Biochemist: The target is a DUF306 domain-containing protein from Shewanella: MQKAVVVMALVGLISACQSNISGPQLAADLLGKWHINAINQQATLNYSTAYLAFSADGVLSGNNSCNQFGGHYQLQGNQLNLNAEQGTLKACVDALMQQEQQFSQVLPRITQLHMQDDKLTLLDAKRHPILQLTRIQ

The starting minibinder is: SLRAEIRRLFRELRRLLRVVRRLIRGDEEVAKNLSALRFRLRLYEKRFRKAGNNPRALRKLINYMREFIRFVREYIERVRAEQAARRRRR

Computed backbone of the complex, before any changes:
Amino acid sequence: MQKAVVVMALVGLISACQSNISGPQLAADLLGKWHINAINQQATLNYSTAYLAFSADGVLSGNNSCNQFGGHYQLQGNQLNLNAEQGTLKACVDALMQQEQQFSQVLPRITQLHMQDDKLTLLDAKRHPILQLTRIQ
Amino acid sequence: SLRAEIRRLFRELRRLLRVVRRLIRGDEEVAKNLSALRFRLRLYEKRFRKAGNNPRALRKLINYMREFIRFVREYIERVRAEQAARRRRR
Repeated sequence: MQKAVVVMALVGLISACQSNISGPQLAADLLGKWHINAINQQATLNYSTAYLAFSADGVLSGNNSCNQFGGHYQLQGNQLNLNAEQGTLKACVDALMQQEQQFSQVLPRITQLHMQDDKLTLLDAKRHPILQLTRIQ
Repeated sequence: SLRAEIRRLFRELRRLLRVVRRLIRGDEEVAKNLSALRFRLRLYEKRFRKAGNNPRALRKLINYMREFIRFVREYIERVRAEQAARRRRR
């Protein structure tokens, strides 16, 4: 009776403690440049060069196809905090300025990430996709 | 002064955005563009507050705002031309 209860508790604990995602591995995999394919599940313009870049020193940079921006990020597990501000304020064609607005409005909502292969999804607190990205070599 | 010039540029920009608003006339794309133009105006307002009395930051902002005012004026002319062409086809 006591041996069976201990074995079941150990099996339960081992199963609950298993994780396929490591914080250091996820942080390393995040580094580099990522092309932005969709904002709020709406595809970016087909000529968009918008991207995010994550540096090892916690620096975030990017371009929304119109203007450059920069800031910082913190990653803890799959919890992501972004703090970004517009660096340049150049005027661009109408459609790119609409995309710039959409991009800027959604950034504060991002709190999580999910990564699979060369695809990165940045998510809100309810795990709704906010940005969908593909790794740039 | 640099700050007085920026305040003048804000007055002109707000005037131009009122013109854009009057050009909507049920055109949803013009309404979306106005929203984006107003968002950019808010970015300039934020940058102006951050610049304080820093002359280098103020001069850079003046250059951005003058470029943007030229863009908005050209945009207004494109919308007017498109709307006039539609009226001729009726």

All structures and outcomes here are computational predictions, not measurements.

What does the binder replacement Ala36Leu do in the first trial?

Structural biologist: Ala36, on binder helix 2, rests against target Met97 and Gln98. The calculation strongly disfavors leucine. No reliable binding pose emerges, perhaps because there is little room here.

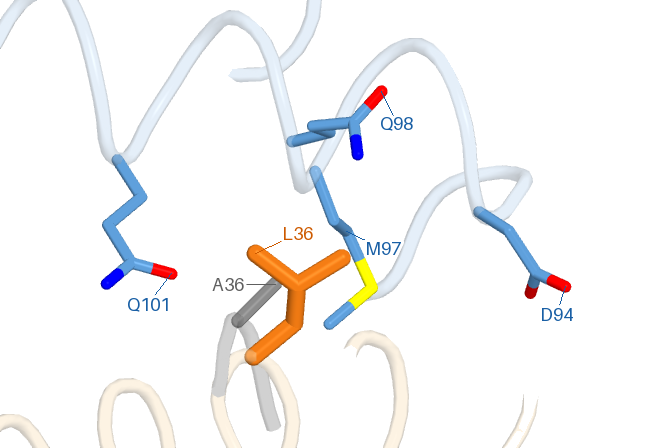
Ala36Leu, with the old side chain gray, the new one orange, and target residues, including Met97 and Gln98, blue. Dashes in these pictures mark polar contacts in a single prediction; the text goes by what most predictions agree on, which may be fewer bonds.

Biochemist: And Leu43Gln, on the same helix?

Structural biologist: Leu43 touches target Leu89. Glutamine is favored, and this design becomes the running best. It keeps that contact and adds a hydrogen bond to target Gln86, which probably explains the gain.

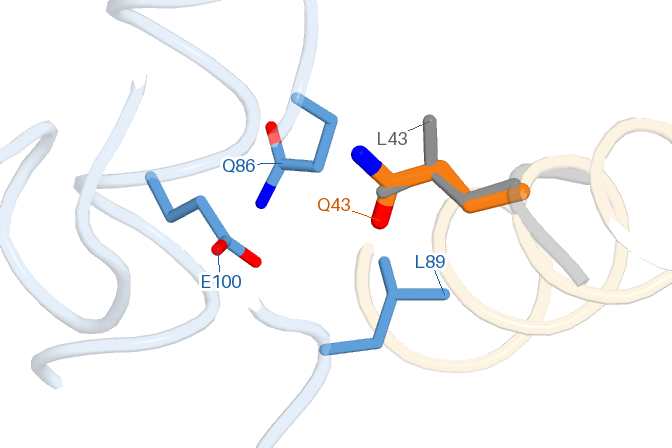
Leu43Gln with target Gln86, Leu89 and Glu100.

Biochemist: What about Phe71Tyr, on helix 3?

Structural biologist: Phe71 lies against target Ala91 through Asp94, and Met97. The replacement is favored and carried forward. The ring still meets Ala91 and Met97, and a new hydrogen bond to the Asp94 backbone may help anchor it.

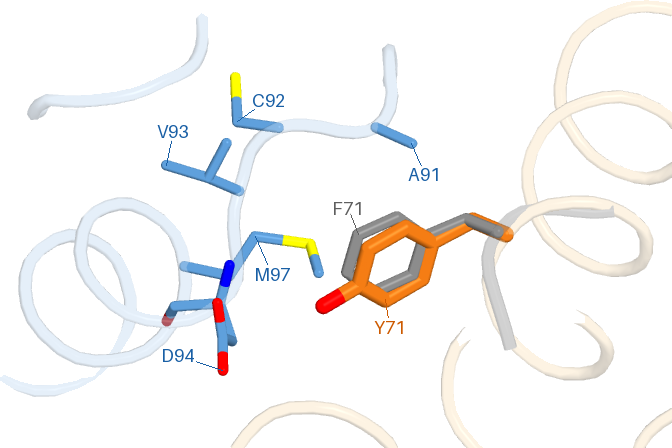
Phe71Tyr with target Ala91, Asp94 and Met97.

Biochemist: How does Ala36Leu fare in this background?

Structural biologist: Here Ala36 touches target Gln98. Leucine is disfavored. It reaches target Met97 and Gln101 too, but binder Ser35 loses its hydrogen bond to Gln101, and binder Arg40 lets go of target Leu89. The bulk seems to disturb its neighbors.

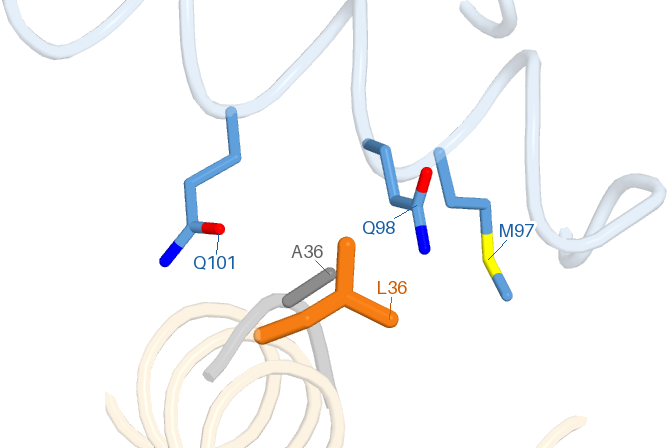
Ala36Leu with target Met97, Gln98 and Gln101.

Biochemist: What happens with Arg40Lys, on helix 2?

Structural biologist: Arg40 forms a salt bridge with target Glu100, touches Leu89, and hydrogen-bonds to the Leu89 and Lys90 backbones. The calculation favors lysine, which joins the running best. It keeps the Glu100 and Lys90 links and trades Leu89 for Met97, while binder Glu67 loses a hydrogen bond to target Ala91. A slimmer cation may fit better.

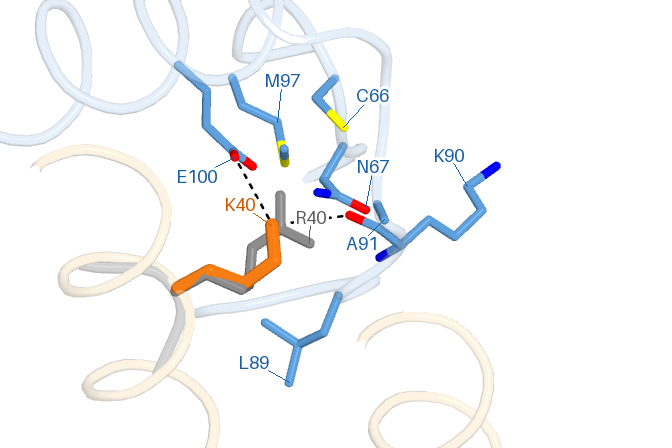
Arg40Lys with target Leu89, Lys90, Met97 and Glu100.

Biochemist: And Tyr44Leu, one turn along?

Structural biologist: Tyr44 leans on target Leu89 and hydrogen-bonds to its backbone. Leucine is disfavored. It preserves the packing but cannot make that bond, the likely cost, even though binder Glu67 regains its bond to target Ala91.

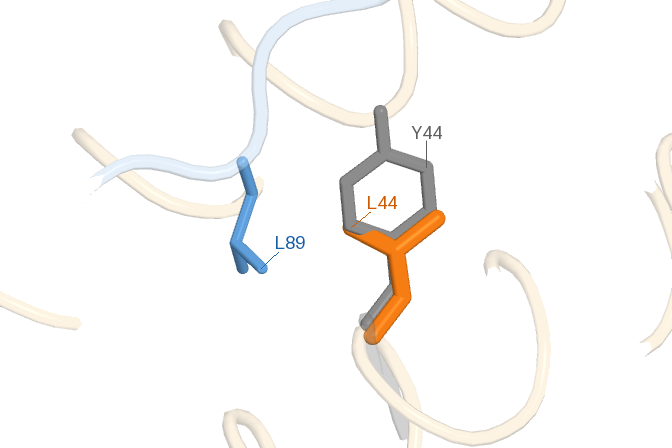
Tyr44Leu with target Leu89.

Biochemist: What does Tyr64Lys do on helix 3?

Structural biologist: Tyr64 covers target loop residues Thr88, Leu89 and Lys90. This trial is strongly disfavored. Lysine only grazes Leu89, and contacts elsewhere rearrange, suggesting that a flexible chain cannot stand in for the broad ring.

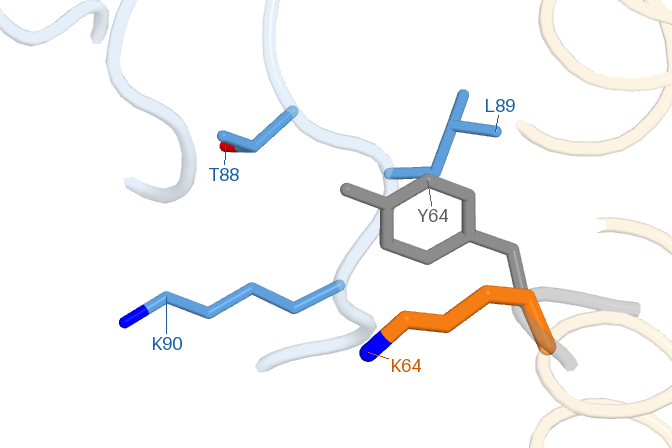
Tyr64Lys with target Thr88, Leu89 and Lys90.

Biochemist: How about Tyr71Arg?

Structural biologist: Tyr71 touches target Ala91 and Met97 and hydrogen-bonds to both backbone and side chain of Asp94. Arginine is heavily disfavored. It engages only Ala91, through packing and a backbone hydrogen bond, so abandoning Asp94 and Met97 probably hurts.

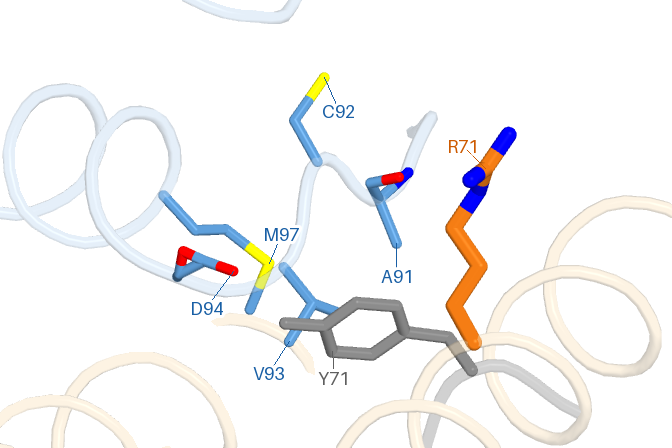
Tyr71Arg with target Ala91, Asp94 and Met97.

Biochemist: What comes of Leu37Lys + Glu67Asp?

Structural biologist: Leu37, on helix 2, just brushes target Met97, while Glu67, on helix 3, has no stable target contact. The pair is favored, and both enter the running best. Lys37 forms a salt bridge with target Asp94, Asp67 stays unengaged, and binder Gln43 and Arg47 gain hydrogen bonds to target Gln86. The bridge is a plausible cause, but neither replacement is tested alone.

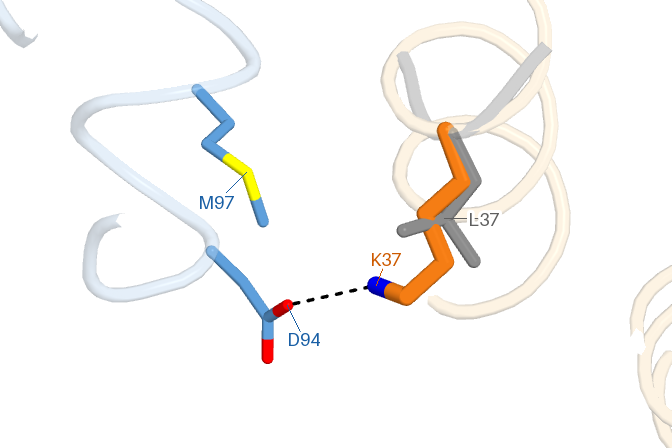
Leu37Lys with target Asp94 and Met97.

Biochemist: And Glu29Lys + Gln43Ala, both on helix 2?

Structural biologist: Glu29 hydrogen-bonds to target Gln98, and Gln43 to target Gln86 while touching Leu89. The calculation strongly disfavors the pair. Neither new residue keeps hold of the target, and the binder shifts position. Either loss could be responsible.

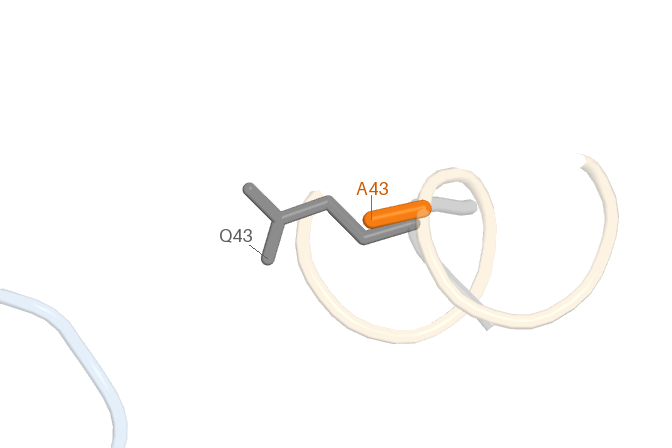
Gln43Ala, with the old binder superimposed on the new pose.

Biochemist: What about Tyr44Ile + Tyr64His?

Structural biologist: Both tyrosines grip the target loop around Leu89. This combination is strongly disfavored. No dependable pose is found; reduced loop coverage may be why, though the two effects cannot be separated.

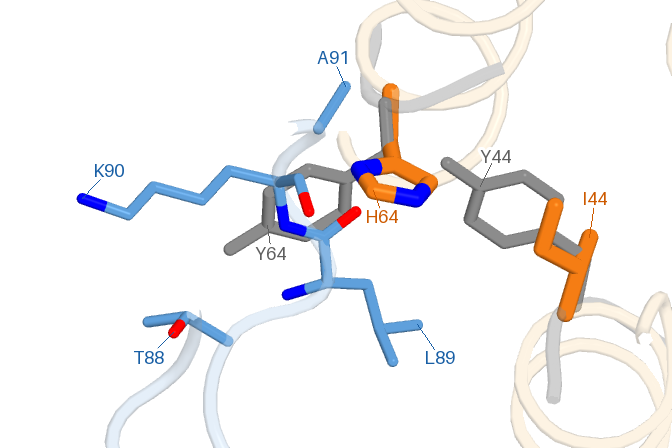
Tyr44Ile + Tyr64His overlaid on the earlier pose, with target Thr88 through Ala91.

Biochemist: How does Phe39Arg fare, on helix 2?

Structural biologist: Phe39 lies across Gln101 and Ser104 on a target helix. Arginine is heavily disfavored. It retains only Gln101, and binder Ala36 loses touch with target Gln98. The flat ring presumably covers this surface better.

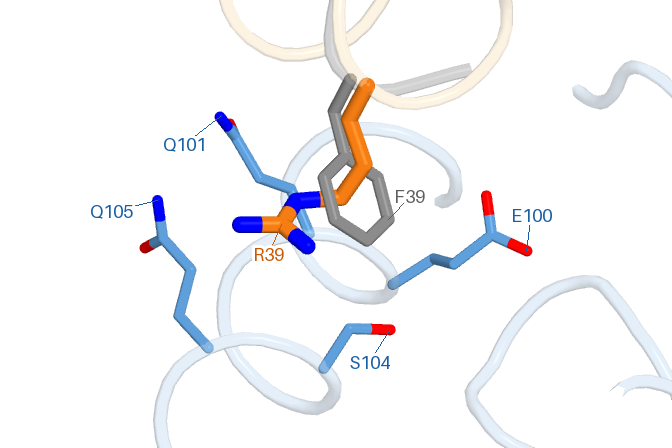
Phe39Arg with target Gln101 and Ser104.

Biochemist: And Asn33Tyr, on that same binder helix?

Structural biologist: Asn33 touches target Asp94 and hydrogen-bonds to Gln98. The calculation strongly disfavors tyrosine. It still meets Asp94, but Gln98 loses its bonds to both this position and binder Glu29. The ring probably disrupts a compact polar network.

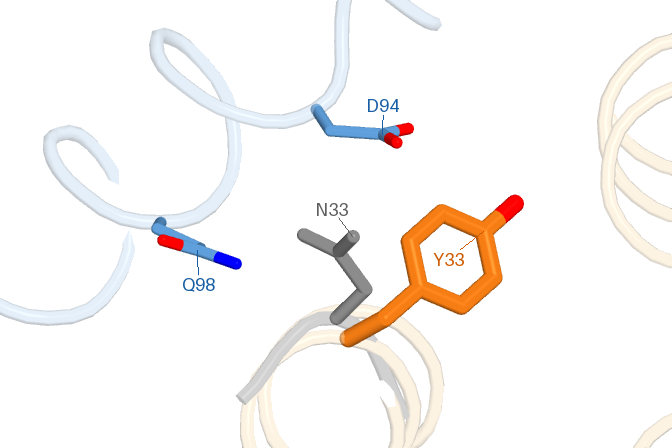
Asn33Tyr with target Asp94 and Gln98.

Biochemist: What happens with Gln43Ile + Phe68Asp?

Structural biologist: Gln43 contacts target Gln86 and Leu89; Phe68, on binder helix 3, rests on target Met97. The pair is strongly disfavored. The binder's placement becomes uncertain. Removing a hydrogen-bonding group or putting a charge beside methionine could each contribute.

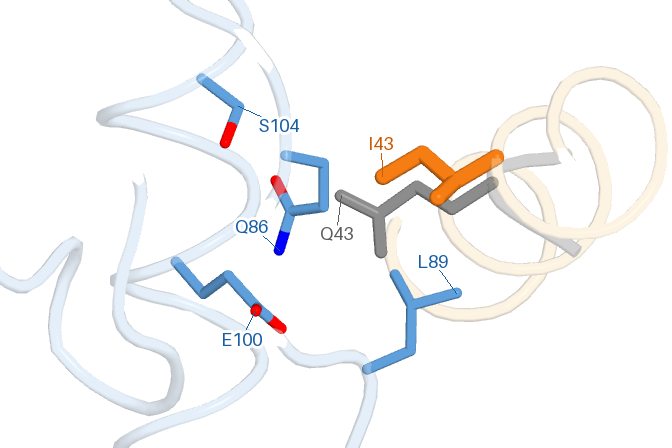
Gln43Ile overlaid on the earlier pose, with target Gln86 and Leu89.

Biochemist: What about Phe68Trp?

Structural biologist: This changes the same ring against target Met97, and it is strongly disfavored. With no trustworthy pose, contacts cannot explain why, but tryptophan may be too large.

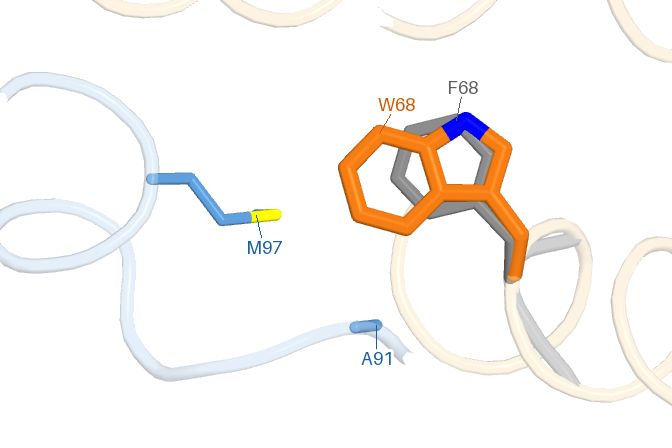
Phe68Trp overlaid on the earlier pose, with target Ala91 and Met97.

Biochemist: And Lys40Leu?

Structural biologist: Lys40 links target Glu100, Met97 and the Lys90 backbone. Leucine is heavily disfavored. The complex is poorly defined, plausibly because leucine can supply neither the salt bridge nor the hydrogen bond.

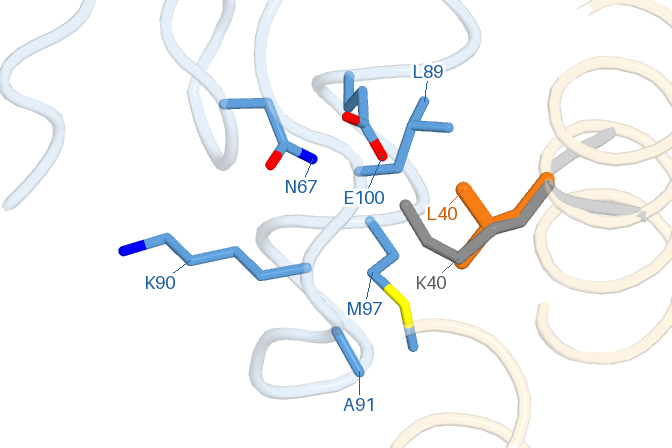
Lys40Leu overlaid on the earlier pose, with target Lys90, Met97 and Glu100.

Biochemist: What does Tyr71Pro do?

Structural biologist: Tyr71 now rests on target Asp94 and Met97, still hydrogen-bonded to Asp94. The calculation strongly disfavors proline. No convincing pose results; proline removes the aromatic ring and hydroxyl, and may also bend helix 3.

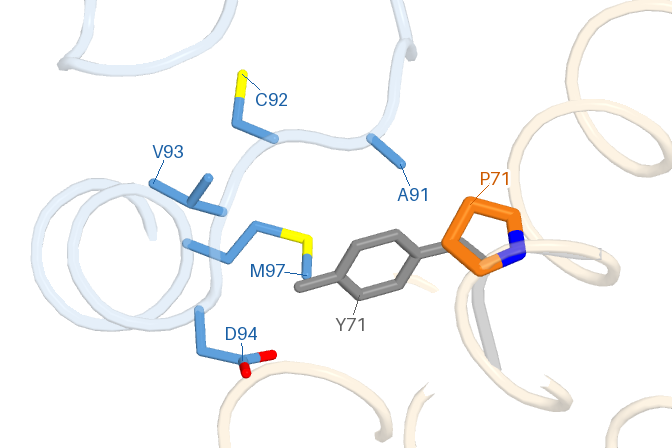
Tyr71Pro overlaid on the earlier pose, with target Asp94 and Met97.

Biochemist: How about Arg78Lys, farther along helix 3?

Structural biologist: Arg78 forms a salt bridge with target Asp94. Lysine is about neutral in the calculation, so the running best keeps arginine. The bridge persists, suggesting either cation serves.

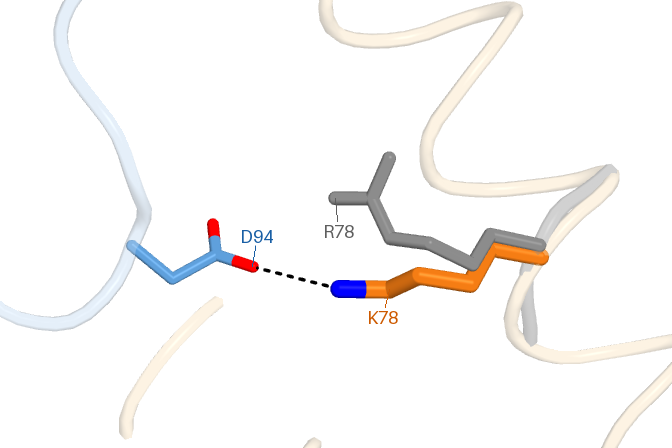
Arg78Lys with target Asp94.

Biochemist: And Tyr71Glu?

Structural biologist: Tyr71 holds target Asp94 and Met97 as before. Glutamate is strongly disfavored. The binder cannot be placed reliably, perhaps because the ring is gone and the new charge repels Asp94.

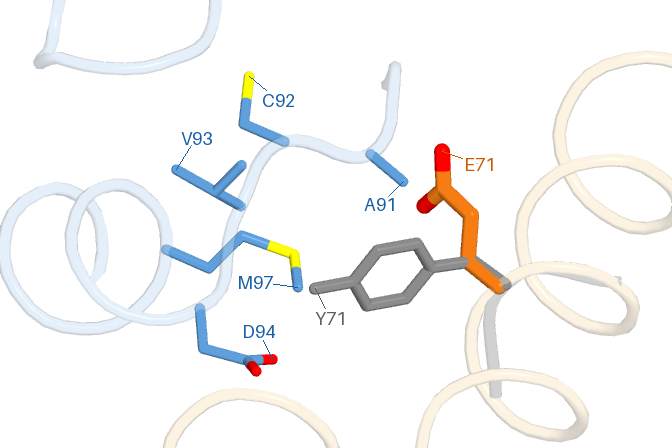
Tyr71Glu overlaid on the earlier pose, with target Asp94 and Met97.

Biochemist: Which design is best overall?

Structural biologist: The one carrying Leu37Lys + Arg40Lys + Leu43Gln + Glu67Asp + Phe71Tyr, which the calculation strongly favors over the start: SLRAEIRRLFRELRRLLRVVRRLIRGDEEVAKNLSAKRFKLRQYEKRFRKAGNNPRALRKLINYMRDFIRYVREYIERVRAEQAARRRRR

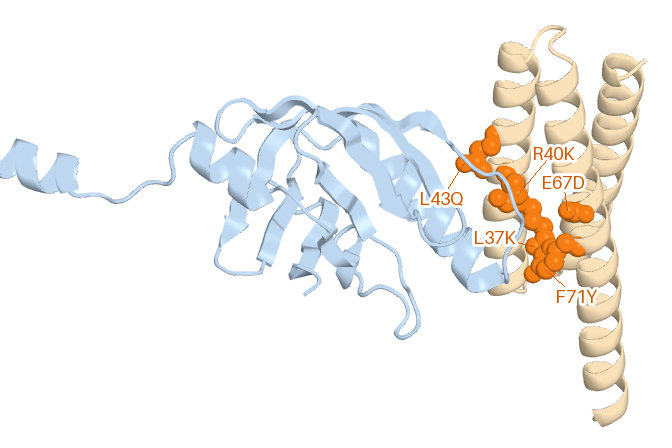
The final complex, with the target pale blue, the binder pale orange, and side chains that differ from the start as orange spheres.

Biochemist: What does this target want from a binder?

Structural biologist: The predictions favor aromatic packing combined with well-placed polar groups. Binder Tyr44 and Tyr64 cover the target's Leu89 loop, Phe39 lies on target Gln101 and Ser104, and Phe68 meets target Met97. At binder position 71, tyrosine leads the residues tried, apparently because it both packs and hydrogen-bonds to target Asp94.

They also favor a cation at binder position 40, preferably lysine, facing target Glu100, along with glutamine at 43 for target Gln86 and asparagine at 33 for target Gln98. Positive residues at 37 and 78 complement target Asp94, though the evidence for 37 comes from a paired trial.

The changes to avoid, according to these predictions, are extra bulk at binder positions 33, 36 and 68, a hydrophobic residue at 40, and loss of the aromatic rings at 39, 44, 64 and 71.